Fitting a minibinder to a staphylococcal amide hydrolase

A site built mostly from β-strands poses an awkward chemical problem. Nonpolar side chains lie among backbone amides, hydroxyls and carboxylates, and a binder has to cover the former without stranding the latter away from water. The target here was a linear amide C-N hydrolase from Staphylococcus, and the design was a 65-residue minibinder.

Target sequence: MCTSFTFTSQYDTTYLARTMDFAFELKAFPKVIPRNYQWETTYGKTFTFDYGFVGSAMKIDDVMFADGINEKGLSIAILNNNDFATYKPAPASHHINLGPESFIMWLLGTNASISHLKETIGNVRLIDEQNPVLGKTPAFHFIVTDQTGQSIVLVPNGGKLMLKDNPV

Starting binder: MEYDYILYVFYAPKNFAYLVLYNLKTKKQISVFLKNITKEELEKIVKKLKKEFKVKVLRDDDYFN

Co-folded model of the target and the binder:
């Protein structure tokens, strides 16, 4: 779906340009969301974002982020070649109900770190929305990295995001 | 000057950077996350890209600050 890469410091500029030649075609644009942005989910819940962020955005039906990083150094990207993801068919009370395409926006706008995310993610419920452009909801897995260098993979299972450690 | 690429440069706190390299001919882009990078190191990378390629650099100098 999108191409993004994470490097630790020191990389070859020739390699970066060559990697671009192999990138998937991505009709996307960089987008900045400021601190205190007012956001309303598809299911009517409103947020005032604690953090600003920048990412690669696509205009599907609404704006969708494929990757990004927030002002606290929390980063996320959609993984390629995902096997399987399952979602809930409908929203439920007492949850943060999100279409899977909105998860990056919620994560970057409301979370500062992986430690913070572990406190908040349990209330997230991913809802299987039929997307008129994409058809069936894609299997989205996410890689999340924070300022400590820790990385985790988030895998939707029955609408809940299961955390898998990603040591490198 | 005609450019082959646009490079969007964002420096995040705690030595992270986010770059988007957009190819003006192909309309393809790549997102690059750089961990453990100082602002000085980032500028060296940008300078090298400008020397090797026809790159227009766009910055948000006040990104979140």
């Amino acid at each position: 779906m999108c191409t993004s890469f994470t490097f630790t410091s020191q990389y070859d500029t020739t390699y970066l340009a060559r990697t671009m030649d192999f990138a998937f075609e991505l009709k996307a644009f960089p987008k900045v969301i400021p601190r205190n942005y007012q956001w309303e989910t598809t299911y009517g819940k409103t947020f005032t974002f604690d953090y600003g962020f920048v990412g690669s955005a696509m205009k599907i039906d609404d704006v969708m982020f494929a990757d990004g990083i927030n002002e606290k150094g929390l980063s996320i990207a959609i993984l390629n070649n995902n096997d399987f993801a399952t979602y809930k068919p409908a929203p439920a009370s007492h949850h943060i109900n999100l279409g899977p395409e909105s998860f990056i926006m919620w994560l970057l706008g409301t979370n500062a770190s992986i430690s913070h995310l572990k406190e908040t993610i349990g209330n997230v419920r991913l809802i299987d929305e039929q997307n008129p452009v994409l058809g069936k909801t894609p299997a989205f897995h996410f890689i999340v990295t924070d300022q400590t260098g820790q990385s985790i993979v988030l895998v939707p299972n029955g609408g809940k995001l299961m955390l898998k450690d990603n040591p490198v | 000057m005609e450019y082959d690429y646009i490079l969007y440069v964002f420096y995040a706190p705690k030595n992270f950077a986010y770059l988007v390299l957009y190819n003006l001919k192909t309309k393809k882009q790549i997102s690059v996350f750089l961990k453990n990078i100082t602002k000085e190191e980032l500028e060296k990378i940008v300078k090298k890209l400008k020397k090797e390629f026809k790159v227009k650099v766009l910055r948000d100098d006040d990104y979140f600050n």

Every structure and binding effect below was computed, and none was tested at the bench. Each candidate made two swaps in the binder and was compared with the running best, initially the starting design.

1. The first candidate was p.Phe16Ile + p.Lys35Gln. Binder Phe16 had rested on target Ile69 and Gly73, while Lys35 paired its backbone with target Phe7 and Ser9 and touched Thr145. The pair was predicted to be highly favorable for binding and became the running best. The binder shifted: Ile16 added target Glu71 and Lys72 to its contacts, and Gln35 hydrogen-bonded to target Thr145 and the Gly73 backbone. A smaller hydrophobe and a neutral amide may have let it settle better, though their contributions could not be separated.

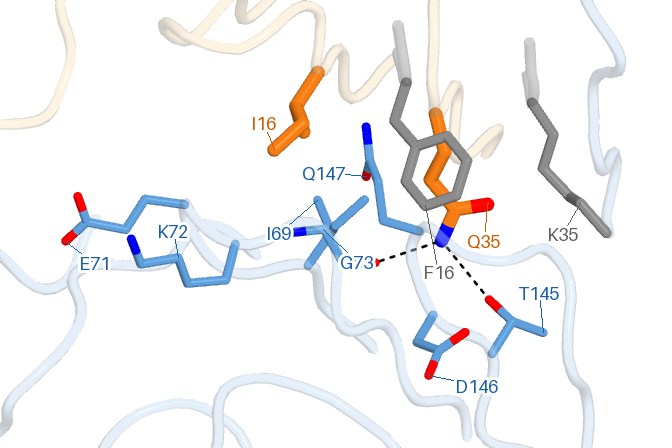
Swaps p.Lys35Gln and p.Phe16Ile near target Ile69, Gly73 and Thr145, with old side chains gray, new ones orange and target residues blue. These views use one predicted model apiece and draw its polar contacts as dashes; the text counts only contacts that most of the models share.

2. In p.Phe10Tyr + p.Glu41Lys, binder Phe10 had covered target Pro30, Val32 and Val54, and Glu41 had touched target Tyr11 and hydrogen-bonded to Thr13. With these swaps, binding was expected to be poorer. Tyr10 lost target Pro30, and Lys41 kept only target Tyr11. The added hydroxyl may have been a poor match for that nonpolar patch.

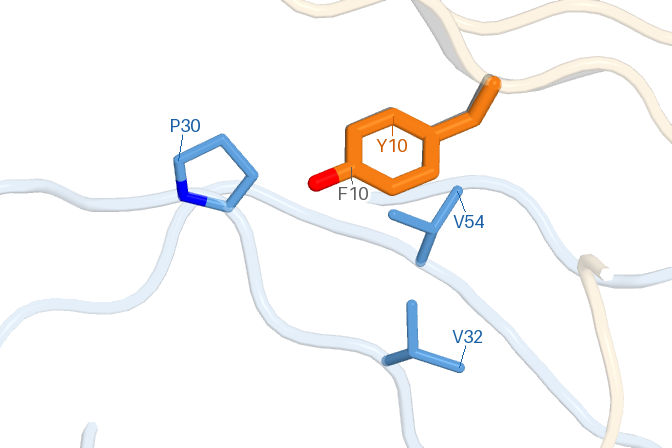
Swap p.Phe10Tyr beside target Pro30, Val32 and Val54.

3. Next came p.Tyr18Met + p.Ile30Ser. Binder Tyr18, on the second strand, had lain against target Val54, Gly55 and Ile69 and hydrogen-bonded to Ser56 and Asp67; binder Ile30 had touched target Thr19. The changes greatly weakened predicted binding, and no reliable placement emerged. Methionine is hydrophobic but lacks tyrosine's ring and hydroxyl, a plausible cause, although Ser30 may have contributed.

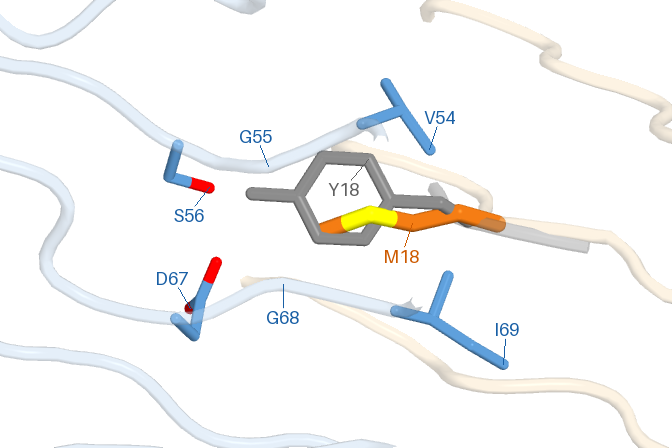
Swap p.Tyr18Met among target Val54, Ser56, Asp67 and Ile69.

4. With p.Ala12Leu + p.Ile37Val, binder Ala12 had lacked a steady partner, and Ile37, in a loop, had leaned on target Tyr15. I'd call this pair a predicted winner, and it became the running best. Leu12 reached target Val54 and Val37 stayed on target Tyr15, while binder Gln35 lost its bond to target Thr145. Extra nonpolar coverage by leucine was the likeliest benefit.

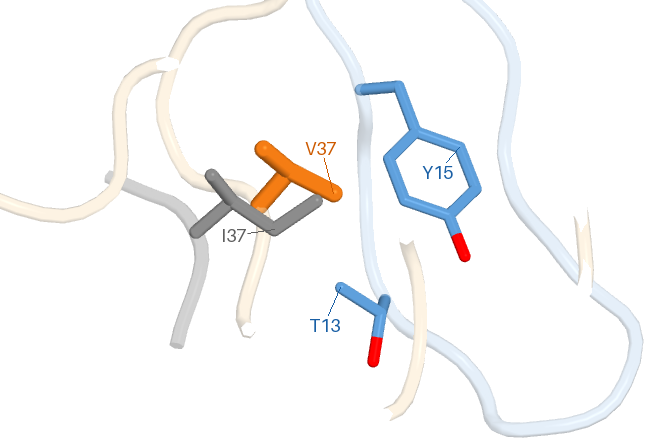
Swap p.Ile37Val beside target Thr13 and Tyr15.

5. This candidate examined p.Tyr18Asp + p.Glu41Lys. Binder Tyr18 had bridged target Ser56 and Asp67, and Glu41, on the helix, had hydrogen-bonded to target Thr13. Predicted binding was sharply diminished, and the complex could not be modelled with confidence. Lys41 had allowed a defined complex in candidate 2, so suspicion fell on Asp18, which would remove the ring and bring negative charge toward target Asp67.

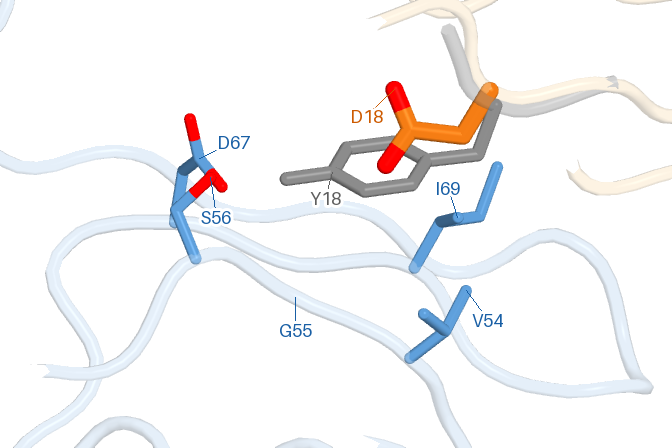
Swap p.Tyr18Asp laid onto the earlier design's pose, near target Val54, Ser56 and Asp67.

6. In p.Gln29Glu + p.Phe64His, binder Gln29 had hydrogen-bonded to target Ser56, while Phe64, near the C-terminus, had no consistent contact. The sequence containing them was predicted to bind much more loosely. Glu29 lay against target Met20 without that bond, and His64 found no partner. A carboxylate may have been costly to shelter there, even though binder Lys28 gained a salt bridge to target Asp21.

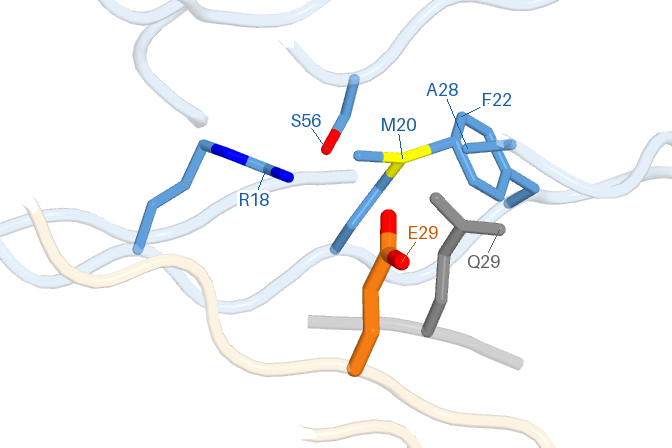
Swap p.Gln29Glu near target Arg18, Met20 and Ser56.

7. Before p.Tyr22Lys + p.Glu41Arg, binder Tyr22 had touched target Lys27, and Glu41 had bonded to target Thr13. The pair was roughly neutral for predicted binding and was not kept. Lys22 grazed target Ala28, Arg41 rested on target Tyr11, and binder Gln29 lost its bond to target Ser56. Apparently neither of the lost hydrogen bonds was essential.

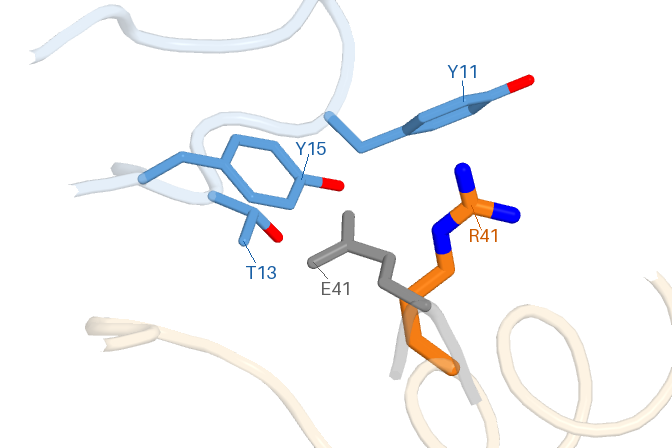
Swap p.Glu41Arg near target Tyr11, Thr13 and Tyr15.

8. The swaps p.Ile16Thr + p.Tyr18Arg both fell on the second strand. Binder Ile16 had nestled against target Ile69, Lys72, Gly73 and Gln147, with Tyr18 at target Ser56 and Asp67. With both made, binding was expected to be far poorer, and the binder's position was left uncertain. Arginine could in principle pair with aspartate, but probably could not reproduce tyrosine's fit, while threonine offered less nonpolar surface than isoleucine.

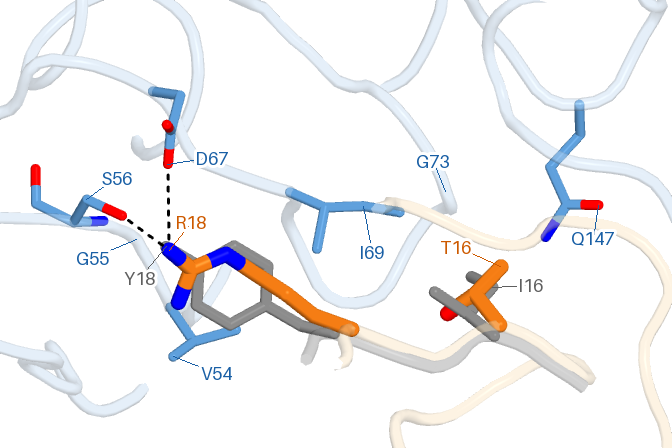
Swaps p.Tyr18Arg and p.Ile16Thr near target Ser56, Asp67, Ile69 and Gly73.

9. In p.Leu34Asn + p.Phe64Tyr, binder Leu34 had only brushed target Leu16, and Phe64 had no steady partner. These changes strongly weakened predicted binding. Asn34 met target Tyr15, and Tyr64 skimmed target Arg35 and Glu71. The contacts did not explain the drop; perhaps the binder's third strand needed a nonpolar residue at 34.

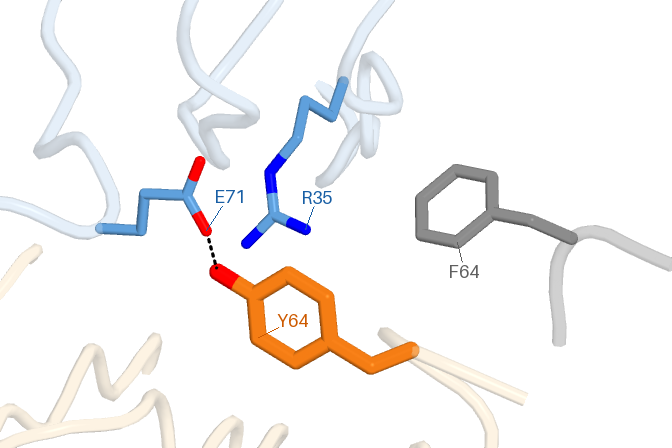
Swap p.Phe64Tyr, with the old binder laid onto the new pose, near target Arg35 and Glu71.

10. For p.Ile30Met + p.Ile45Leu, binder Ile30 had touched target Thr19, and Ile45, on the helix, target Tyr15. I'd call the pair about neutral for predicted binding, so the running best stood. Met30 kept the contact and Leu45 lost its own, suggesting some latitude in hydrophobic shape at both positions.

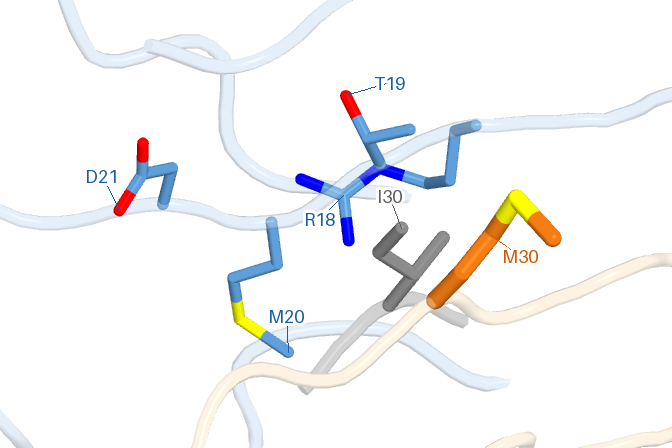
Swap p.Ile30Met beside target Arg18, Thr19 and Met20.

11. Here p.Ile30Val + p.Ser31Gly was examined. Binder Ile30 had rested on target Thr19, and Ser31 had hydrogen-bonded to target Asp67. Modelled binding was greatly diminished. Val30 preserved its contact, but Gly31 merely grazed target Arg18. Glycine was the likelier cause, since it removed a partner for the carboxylate and tends to destabilize strands.

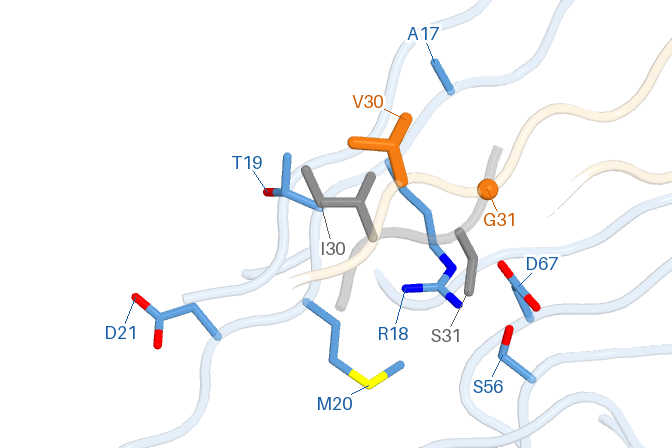
Swaps p.Ser31Gly and p.Ile30Val near target Arg18, Thr19 and Asp67.

12. In p.Pro13Asp + p.Gln29Phe, binder Pro13 had lightly touched target Glu71, and Gln29 had bonded to target Ser56. This sequence was predicted to bind more loosely. Phe29 paired its backbone with target Met20 and pressed against Ser56, to which its ring could offer no conventional hydrogen bond. Asp13 stayed near target Glu71, where like charges may have repelled, and binder Lys14 lost its backbone bond to target Gln147.

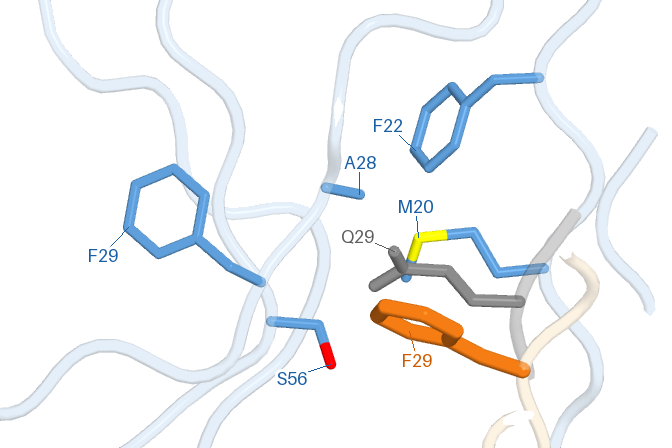
Swap p.Gln29Phe near target Met20, Phe22 and Ser56.

13. Then came p.Ile16Arg + p.Tyr63Phe. Binder Ile16 had sat against target Ile69, Lys72, Gly73 and Gln147, while Tyr63 had no lasting contact. The pair was predicted to be unfavorable for binding. Phe63 reached target Val32, but Arg16 kept only target Gly73, and binder Leu12 moved from target Val54 to Ile69. A long, charged side chain probably fitted poorly where compact isoleucine had been.

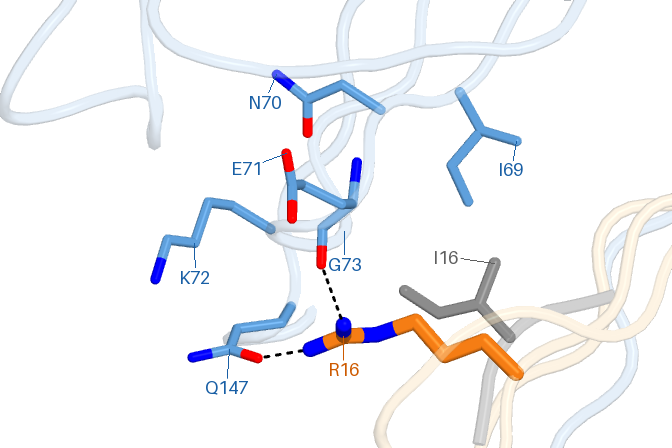
Swap p.Ile16Arg near target Ile69, Lys72, Gly73 and Gln147.

14. In p.Val37Ser + p.Phe64Asp, binder Val37 had leaned on target Tyr15, and Phe64 had no regular partner. With these made, binding was expected to be comparable, and the running best was retained. Ser37 skimmed target Thr13 and Tyr15, and Asp64 made no steady contact. Both loop positions seemed able to accept a small polar residue in this design.

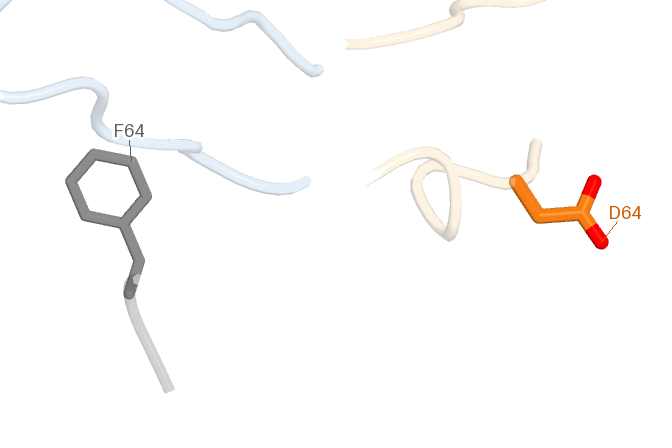
Swap p.Phe64Asp, with the old binder laid onto the new pose and no target residue close enough to draw.

15. The pair p.Gln29Leu + p.Ser31Asn replaced the binder residues that had hydrogen-bonded to target Ser56 and Asp67, respectively. It greatly weakened predicted binding. Yet Leu29 and Asn31 paired their backbones with target Met20 and Arg18, and Asn31 bonded to both Ser56 and Asp67. Binder Ile30 lost target Thr19, but that had also happened in neutral candidates. The contacts left the decline unexplained, though asparagine may have been too bulky for serine's place.

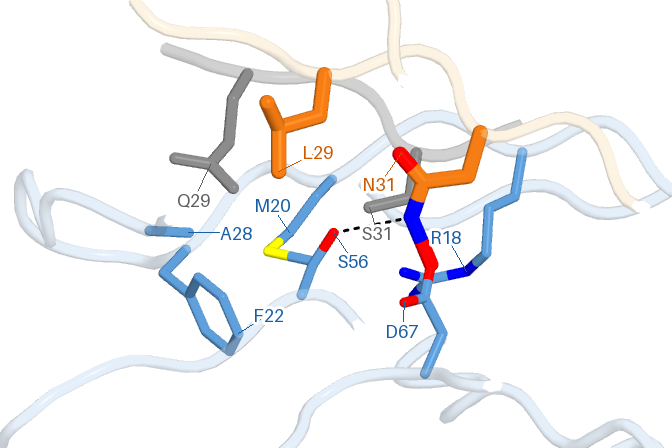
Swaps p.Ser31Asn and p.Gln29Leu near target Arg18, Met20, Ser56 and Asp67.

16. With p.Val32Glu + p.Lys44Val, binder Val32 had brushed target Ala17 and Arg18, and Lys44 had no steady contact. I'd call this pair a predicted loser. The binder shifted, leaving Glu32 grazing target Phe5 and Phe7 and Val44 without a partner. Trading a strand-favoring hydrophobe for a charge may have disturbed the alignment.

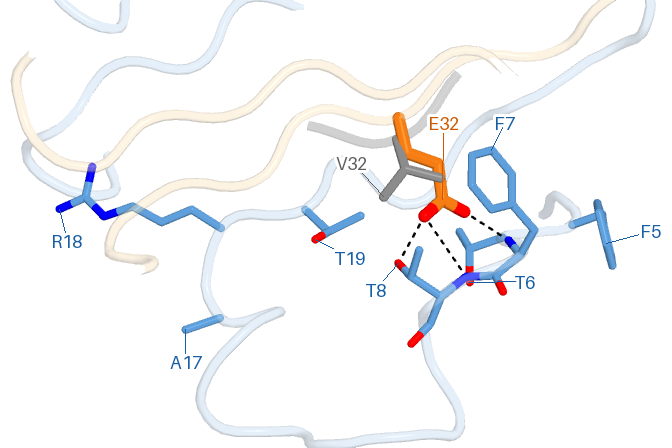
Swap p.Val32Glu near target Phe5, Phe7, Ala17 and Arg18.

17. This candidate examined p.Leu34Val + p.Tyr63Leu. Binder Leu34 had made only glancing contact with target Leu16, and Tyr63 had no steady partner. Predicted binding was greatly enhanced, making this the running best. Val34 settled on target Tyr15, Leu63 covered target Val32 and Val54, and binder Lys28 formed a salt bridge with target Asp21. Valine's preference for strands and leucine's fit to the nonpolar patch could both have helped.

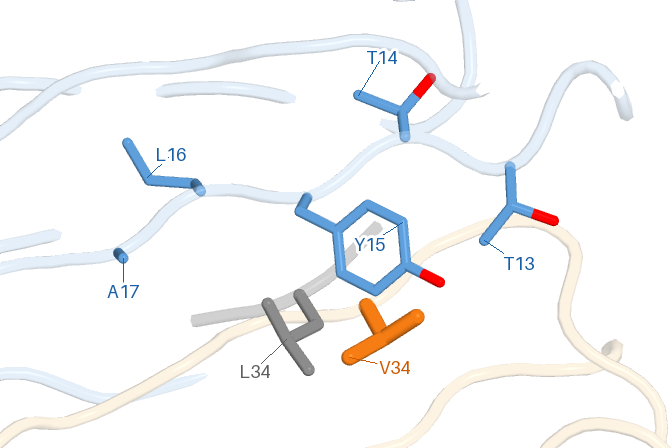
Swap p.Leu34Val beside target Thr14, Tyr15 and Leu16.

The overall best was candidate 17, which carried p.Ala12Leu + p.Phe16Ile + p.Leu34Val + p.Lys35Gln + p.Ile37Val + p.Tyr63Leu. Its interface was modelled confidently, and its predicted binding was far better than the starting design's.

Final binder: MEYDYILYVFYLPKNIAYLVLYNLKTKKQISVFVQNVTKEELEKIVKKLKKEFKVKVLRDDDLFN

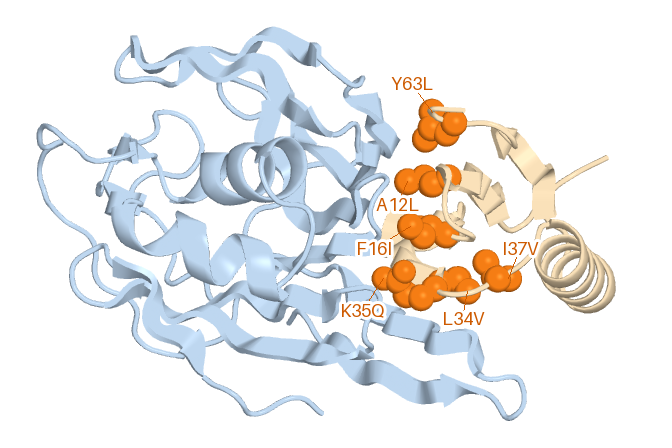
The whole final complex, with the target pale blue, the binder pale orange and side chains that differ from the start as orange spheres.

The predictions favored a binder that ran its third strand alongside the target's. Binder Gln29, Ser31, Phe33 and Gln35 paired their backbones with target Met20, Arg18, Leu16 and Thr14, respectively, and the Phe33 ring lay against target Asp67, Gly68, Ile69 and Ser75. Target Ser56 and Asp67 were best served by neutral hydrogen-bonding side chains: tyrosine at binder position 18, glutamine at 29 and serine at 31. Glutamine at 35 also reached the target Gly73 backbone.

Around that polar center, the models preferred well-fitted hydrophobes. Binder Phe10, Leu12 and Leu63 shared the patch formed by target Pro30, Val32 and Val54, binder Ile16 sat against target Ile69 and Gly73, and binder Val34 met target Tyr15. Binder positions 22, 37, 41 and 45 appeared more forgiving, as did 64, although Phe64 packed against the target in the final model.

Because swaps came in pairs, the warnings are inferences. The predictions argued against replacing binder Tyr18, Gln29 or Ser31, against putting a charge at 16 or 32, and against polar residues at 16 or 34.